Side-chain swaps in an antibody Fv designed against a Nitrosomonas heavy metal transport protein

The target is the heavy metal transport/detoxification protein from Nitrosomonas.

Target sequence: MPTTIVHIKGMTCGGCVSSVKAVLEKIPGVNNVEVSLINGQAIVQHDGSREDIVFSQVIEGAGFEVVRQQLS

Starting Fv, numbered sequentially along each chain: VH: QVQLVQSGAEVKKPGASVKVSCKGSGYTFTRHPIHWVRQAPGQRLEWIGEIIVIEGAPKYNQKFKGRVTLTVDISASTAYMELSSLRSEDTAVYYCARFYRSYSLAIFDIWGQGTLVTVSS VL: DVVMTQSPLSLPVTPGEPASISCRSSQSLVDYDGDNYLNWYLQKPGQSPQLLIYGASNRASGVPDRFSGSGSGTDFTLKISRVEAEDVGVYYCMQSFDMRRTFGQGTKVEIK

In silico complex, binder last:
């Protein structure tokens, strides 16, 4: 199962974590989302049906900056 | 030219509703949340809520919960704020603003011109 | 909510004099990278707010260098080294650390 790690600038509070998690979980094909405030990242487990840019677009639409993505 | 253009002034009676529009142009509308802020005469700026445009996902100031509804029409690049059960203390200028975040920026970079809503009997 | 407290609330200034405005937050606004999520806006009479300072100390594009911001964490200051007639209006600090953005009460700067 593909995993994409998204590094996010400016996640500063629990509300930020909840917002990022919520918008990512709504994407069809996403199975699990773990958001780490300490590491400034979201770990997205998905079925590979979505282009990685979709994760960036959704997070940016929520008001955060994506600084990198990687598929691992 | 990046801009937000709001609908015109409204005069309402107590108990009515108002719906203010905010049309964005010159940028990818779905990439930035829209926030709503109001300013009653002689008062400070007061945050009403935000909408995550790409998801249509609103968040509200608890003060307005149950009376405010934030929506978007992505195809029209337009955000809407509807405030119901209007009271005289809702008389204010209502602003929409684009939230922009990049590196160390986390700002309202573009503001609408404001919409005066007057609530009087 | 993060409470933002400004002082003074009214600041009459003689042209050419310096001005100083304080902003205090109820919670720290600094993130793990050391960035402060504190912004200053000026609302000139009859206009929408406009950005002056972001990240506590960075001037926005086109803002004259007589404006400067300082501070970190919970205590922040906006200074105008020599107030000009075009600087009149209400100055607001705003925090963008928490997603529920909050503003200070405003400081009305006017020429006397």

All structures and binding effects described here are computed, and none has been measured.

The first candidate carries L:Phe97Tyr in CDR-L3 (L: and H: mark the binder's light and heavy chains; target residues have no prefix), and predicted affinity falls. L:Phe97 rests against Thr12 and hydrogen-bonds to it through its own backbone. Tyrosine could keep that bond, so the added hydroxyl may be the difficulty, but the variant has no reliable pose to confirm this. The starting design remains the running best.

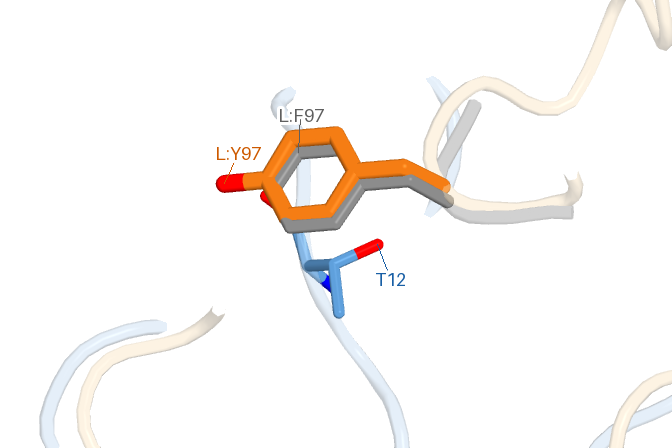
L:Phe97Tyr beside target Thr12, overlaid on the earlier pose, with the old side chain gray, the new one orange and target residues blue. Here and below, any dashes link polar atoms that lie close in one sampled model; the text goes by what most predictions agree on, which may be fewer bonds.

L:Met99Ala, in the same loop, is predicted to destabilize the complex. The flexible methionine reaches Cys16, Ser19 and Phe64. The variant cannot be placed with confidence, but a methyl group is probably too short to fill that space.

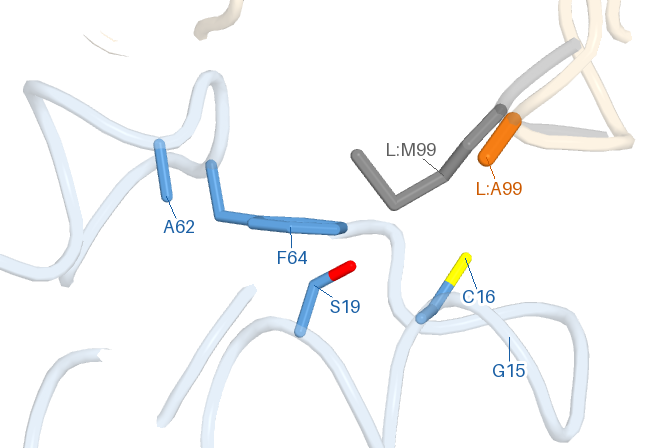
L:Met99Ala overlaid on the earlier pose, near target Cys16, Ser19 and Phe64.

With H:Ile54Leu in CDR-H2, computed binding goes down. The isoleucine only grazes Val58 and Gly61, and the variant's placement is uncertain, so the contacts do not explain why this conservative swap costs anything.

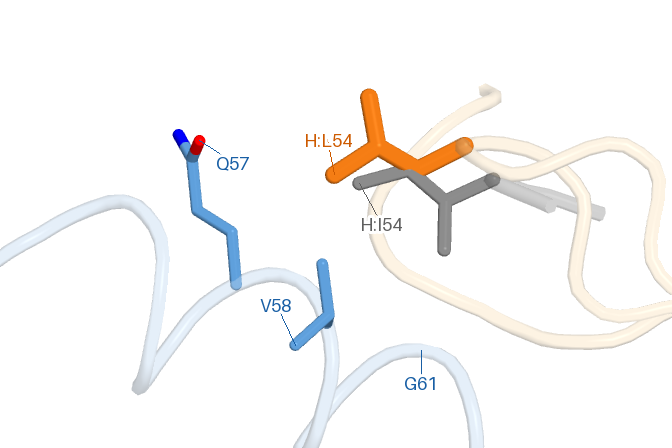
H:Ile54Leu with target Gln57, Val58 and Gly61.

The CDR-H3 swap H:Arg101Thr is disfavored by the calculation. The arginine lies along Gly10, Gly63 and Phe64 and hydrogen-bonds to the Gly63 backbone. No dependable pose emerges with threonine, whose short, branched side chain is unlikely to span the same surface.

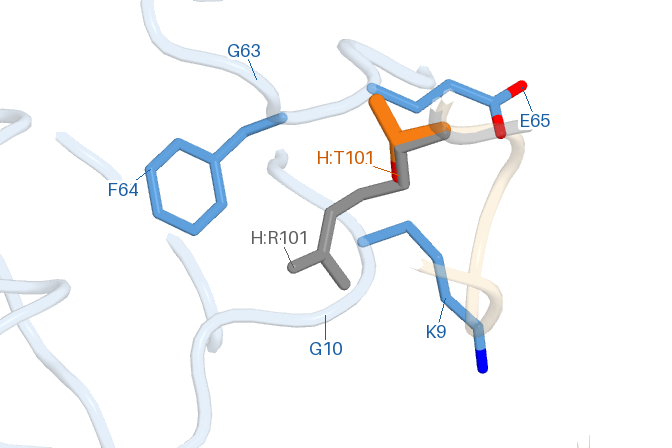
H:Arg101Thr overlaid on the earlier pose, near target Gly10, Gly63 and Phe64.

H:Arg101Lys keeps the positive charge at this position, and predicted affinity falls. The lysine's contacts are unresolved. Charge alone appears insufficient, which suggests that arginine's flat guanidinium group and its hydrogen-bonding geometry matter near Gly63.

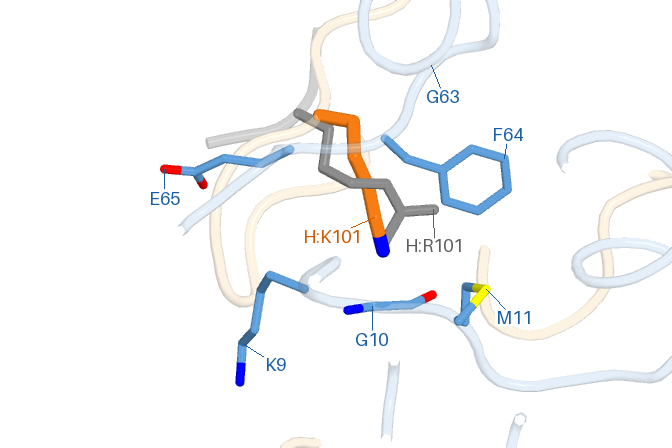
H:Arg101Lys overlaid on the earlier pose, near target Lys9, Gly10, Gly63 and Phe64.

In CDR-L1, L:Asp35Thr is inferior by the score. L:Asp35 forms a salt bridge with Lys9, as do L:Asp31 and L:Asp33. The variant yields no trustworthy arrangement, but a neutral threonine cannot supply that charge pairing, which is the likely cost.

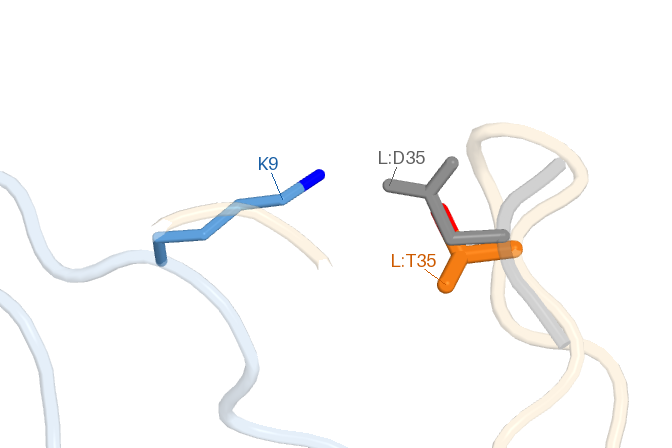
L:Asp35Thr overlaid on the earlier pose, beside target Lys9.

H:Arg101Trp puts a large aromatic ring into CDR-H3, and computed binding goes down. It is unclear where the ring would sit, or whether any of arginine's contacts with Gly10, Gly63 and Phe64 survive. Bulk and flatness seem not to substitute for arginine either. The running best is still the starting design.

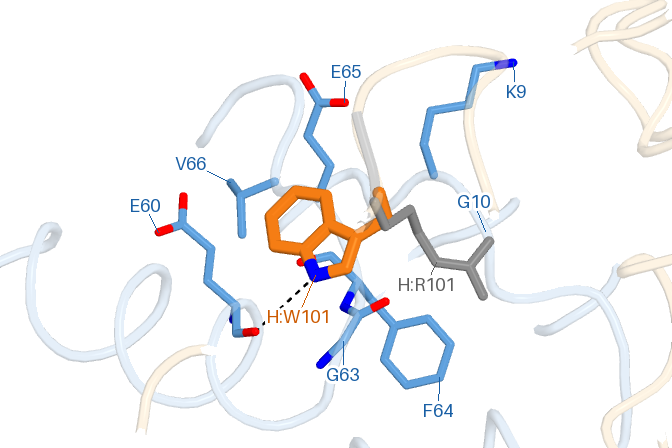
H:Arg101Trp with target Gly10, Gly63, Phe64 and Glu65.

The next candidate carries H:Glu55Phe in CDR-H2, and predicted affinity rises sharply. The glutamate lies against Val23 and Lys26 without forming a salt bridge to the lysine. Phenylalanine keeps both contacts and adds Val58. Two valines and the hydrocarbon stem of a lysine make a largely nonpolar helical patch, which plausibly suits a ring better than a carboxylate. Elsewhere, H:Arg101 now touches Lys9, bringing two positive charges close together. This candidate becomes the running best.

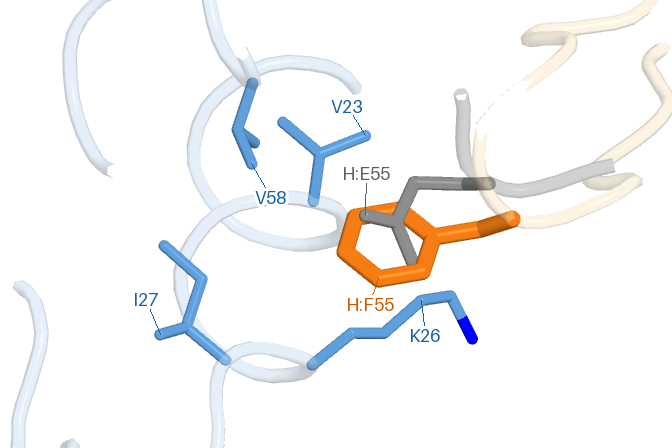
H:Glu55Phe with target Val23, Lys26, Ile27 and Val58.

H:Leu105Arg in CDR-H3 and L:Leu38Phe in CDR-L1 are made together, and the pair is predicted to stabilize the complex. Neither position has a persistent target contact before or after, so the contacts offer no explanation. An effect on loop shape is possible, and neither swap can be credited alone. Both join H:Phe55 in the running best.

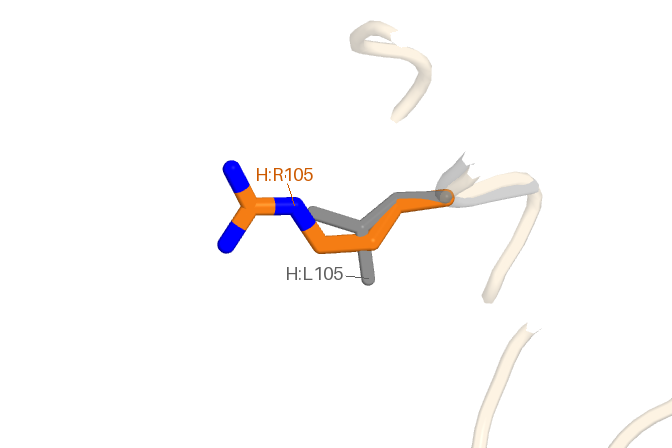
H:Leu105Arg, with no target residue near enough to be drawn.

The CDR-H3 swap H:Tyr103Pro is disfavored by the calculation. The tyrosine's backbone hydrogen-bonds to Glu65, on a target strand, whereas proline merely leans against that residue. Proline lacks an amide hydrogen and restricts the backbone, either of which could account for the lost bond. A new contact between L:Met99 and Cys13 apparently does not compensate.

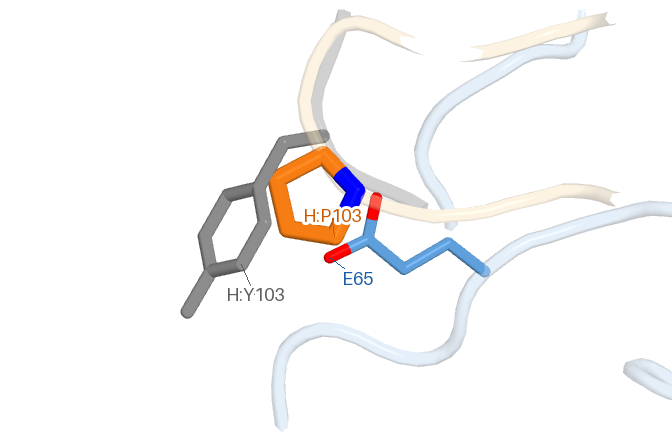
H:Tyr103Pro beside target Glu65.

When H:Thr30Tyr in CDR-H1 is combined with L:Asp31Glu in CDR-L1, computed binding goes down steeply. In the running best, H:Thr30 just brushes Gly61 and L:Asp31 forms a salt bridge with Lys9; the variant has no well-defined pose. The tyrosine might crowd the target, or the longer acid might misplace its charge, but the two effects cannot be separated.

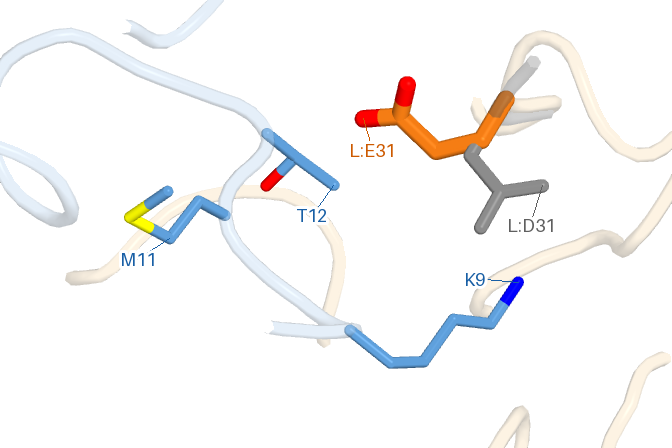
L:Asp31Glu overlaid on the earlier pose, near target Lys9, Met11 and Thr12.

L:Asp31Gln, made alone, is inferior to the running best by the score. The neutral amide gives up the salt bridge with Lys9, instead hydrogen-bonding to the Met11 backbone and touching Thr12. The charge pair seems to be worth more than these replacements.

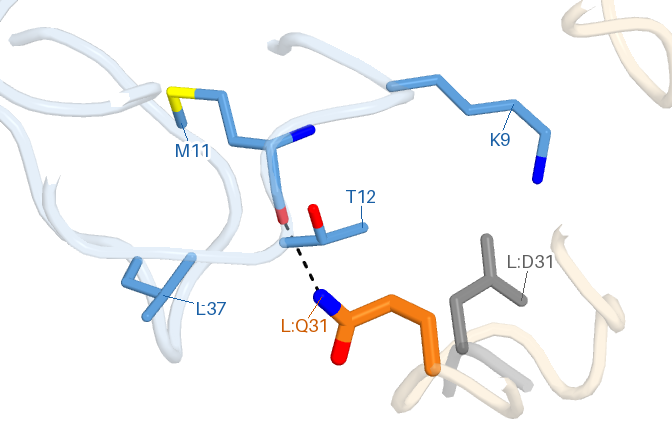
L:Asp31Gln with target Lys9, Met11, Thr12 and Leu37.

With L:Asp35Ser, further along CDR-L1, predicted affinity falls by a wide margin. Serine makes only glancing contact with Lys9, where aspartate forms a salt bridge. L:Asp31 also loses its bridge to Lys9, and H:Arg31 loses contact with Gln57, while new contacts pair L:Asp31 with Thr12 and H:Arg101 with Gly10. Together with the threonine result, this suggests that the charge of L:Asp35 helps hold the acidic loop around Lys9.

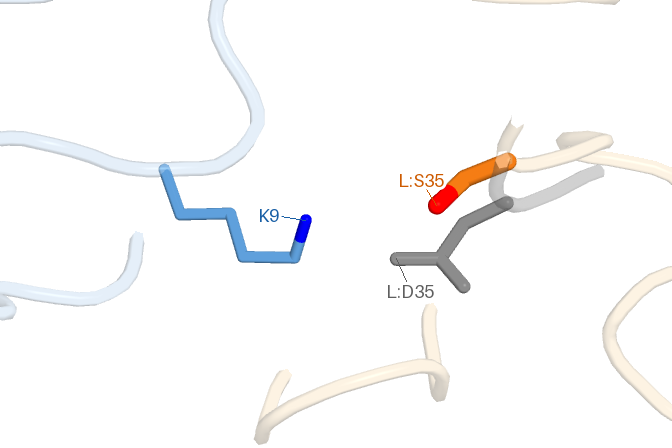
L:Asp35Ser beside target Lys9.

L:Tyr37Pro, also in CDR-L1, is predicted to destabilize the complex. The tyrosine covers Gly10 and Thr12, while proline has no lasting contact with the target. Its neighbors adjust: H:Arg101 leaves Lys9 to touch Gly10 and hydrogen-bond to the Gly63 backbone, and L:Tyr32 meets target Leu37. The lost aromatic packing, perhaps with backbone strain from proline, appears to outweigh these gains.

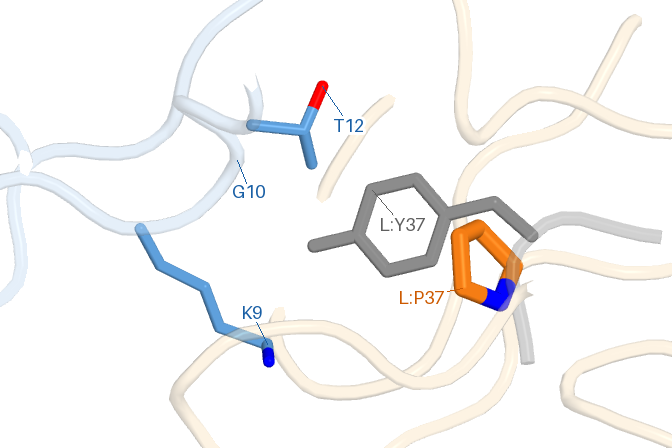
L:Tyr37Pro with target Lys9, Gly10 and Thr12.

H:Arg101Lys is now tested on the current running best, and computed binding goes down markedly. Here the arginine contacts Lys9, Gly63, Phe64 and Glu65, despite sharing a charge with Lys9. The variant cannot be positioned reliably. Lysine would retain any repulsion while offering a narrower packing surface, a reading consistent with its result on the starting design.

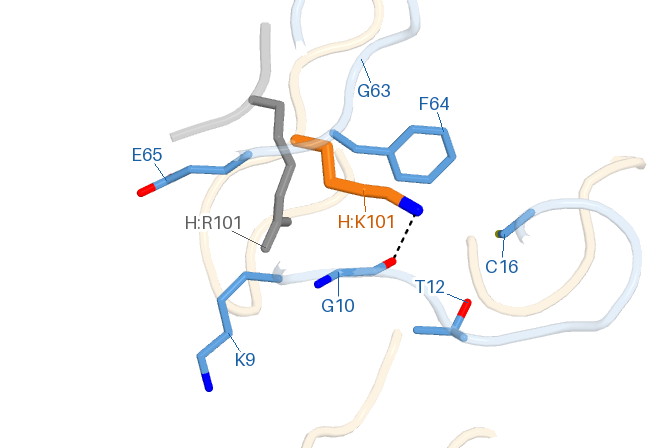
H:Arg101Lys with target Lys9, Gly63, Phe64 and Glu65.

The CDR-H2 swap H:Ala57Leu is favored by the calculation. Alanine makes no consistent contact with the target, whereas leucine reaches Ala22, Val23 and Lys26, probably extending the nonpolar patch that H:Phe55 covers. Nearby, H:Lys59 gains hydrogen bonds to Ser18, Ser19 and the Gly15 backbone, which may also contribute, while L:Met99 loses contact with Phe64. The swap is kept.

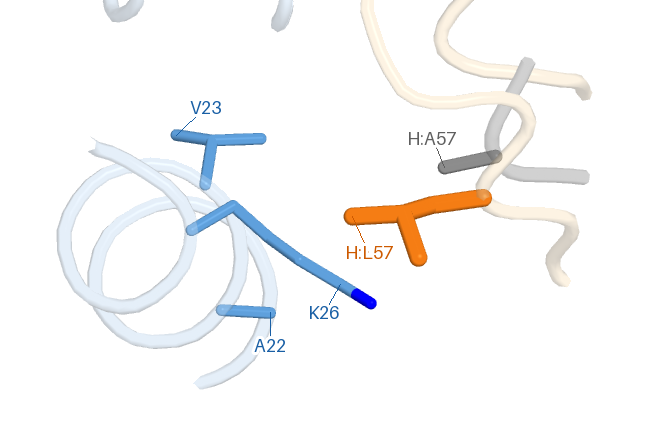
H:Ala57Leu with target Ala22, Val23 and Lys26.

The best design overall carries H:Glu55Phe, H:Ala57Leu, H:Leu105Arg and L:Leu38Phe. It is far superior to the starting design by the score, and its interface is modelled with confidence.

Final sequence: VH: QVQLVQSGAEVKKPGASVKVSCKGSGYTFTRHPIHWVRQAPGQRLEWIGEIIVIFGLPKYNQKFKGRVTLTVDISASTAYMELSSLRSEDTAVYYCARFYRSYSRAIFDIWGQGTLVTVSS VL: DVVMTQSPLSLPVTPGEPASISCRSSQSLVDYDGDNYFNWYLQKPGQSPQLLIYGASNRASGVPDRFSGSGSGTDFTLKISRVEAEDVGVYYCMQSFDMRRTFGQGTKVEIK

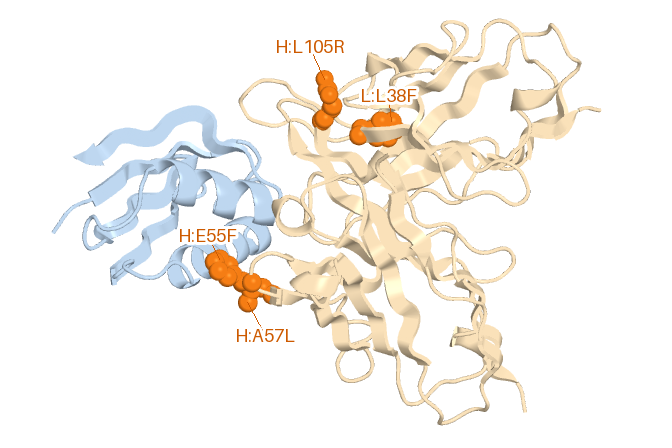
The whole final complex, with the target pale blue, the binder pale orange and the side chains that differ from the start as orange spheres.

Against this target, the predictions favor sizeable nonpolar side chains in CDR-H2, with H:Phe55 and H:Leu57 joining H:Ile52 and H:Ile54 over the helical surface around Ala22, Val23, Lys26 and Val58. They also favor an acidic CDR-L1 around Lys9, where L:Asp31 and L:Asp35 are preferred to every replacement tried; L:Asp33 makes a similar bridge but is untested. H:Arg101 is preferred against Gly63 and Phe64, H:Tyr103 supplies a backbone hydrogen bond to Glu65, the aromatic L:Tyr37 and L:Phe97 cover Thr12, and the long L:Met99 reaches Cys16. The salt bridge from H:Arg31 to Glu60 and the hydrogen bonds of H:Lys59 add polar contacts in the model, although no swap probes them.

The predictions argue against neutralizing the aspartates that face Lys9, replacing H:Arg101 even with lysine, putting proline in place of H:Tyr103 or L:Tyr37, and trimming L:Met99 to alanine. Chemical similarity is no guarantee, since predicted affinity also falls with L:Phe97Tyr and H:Ile54Leu.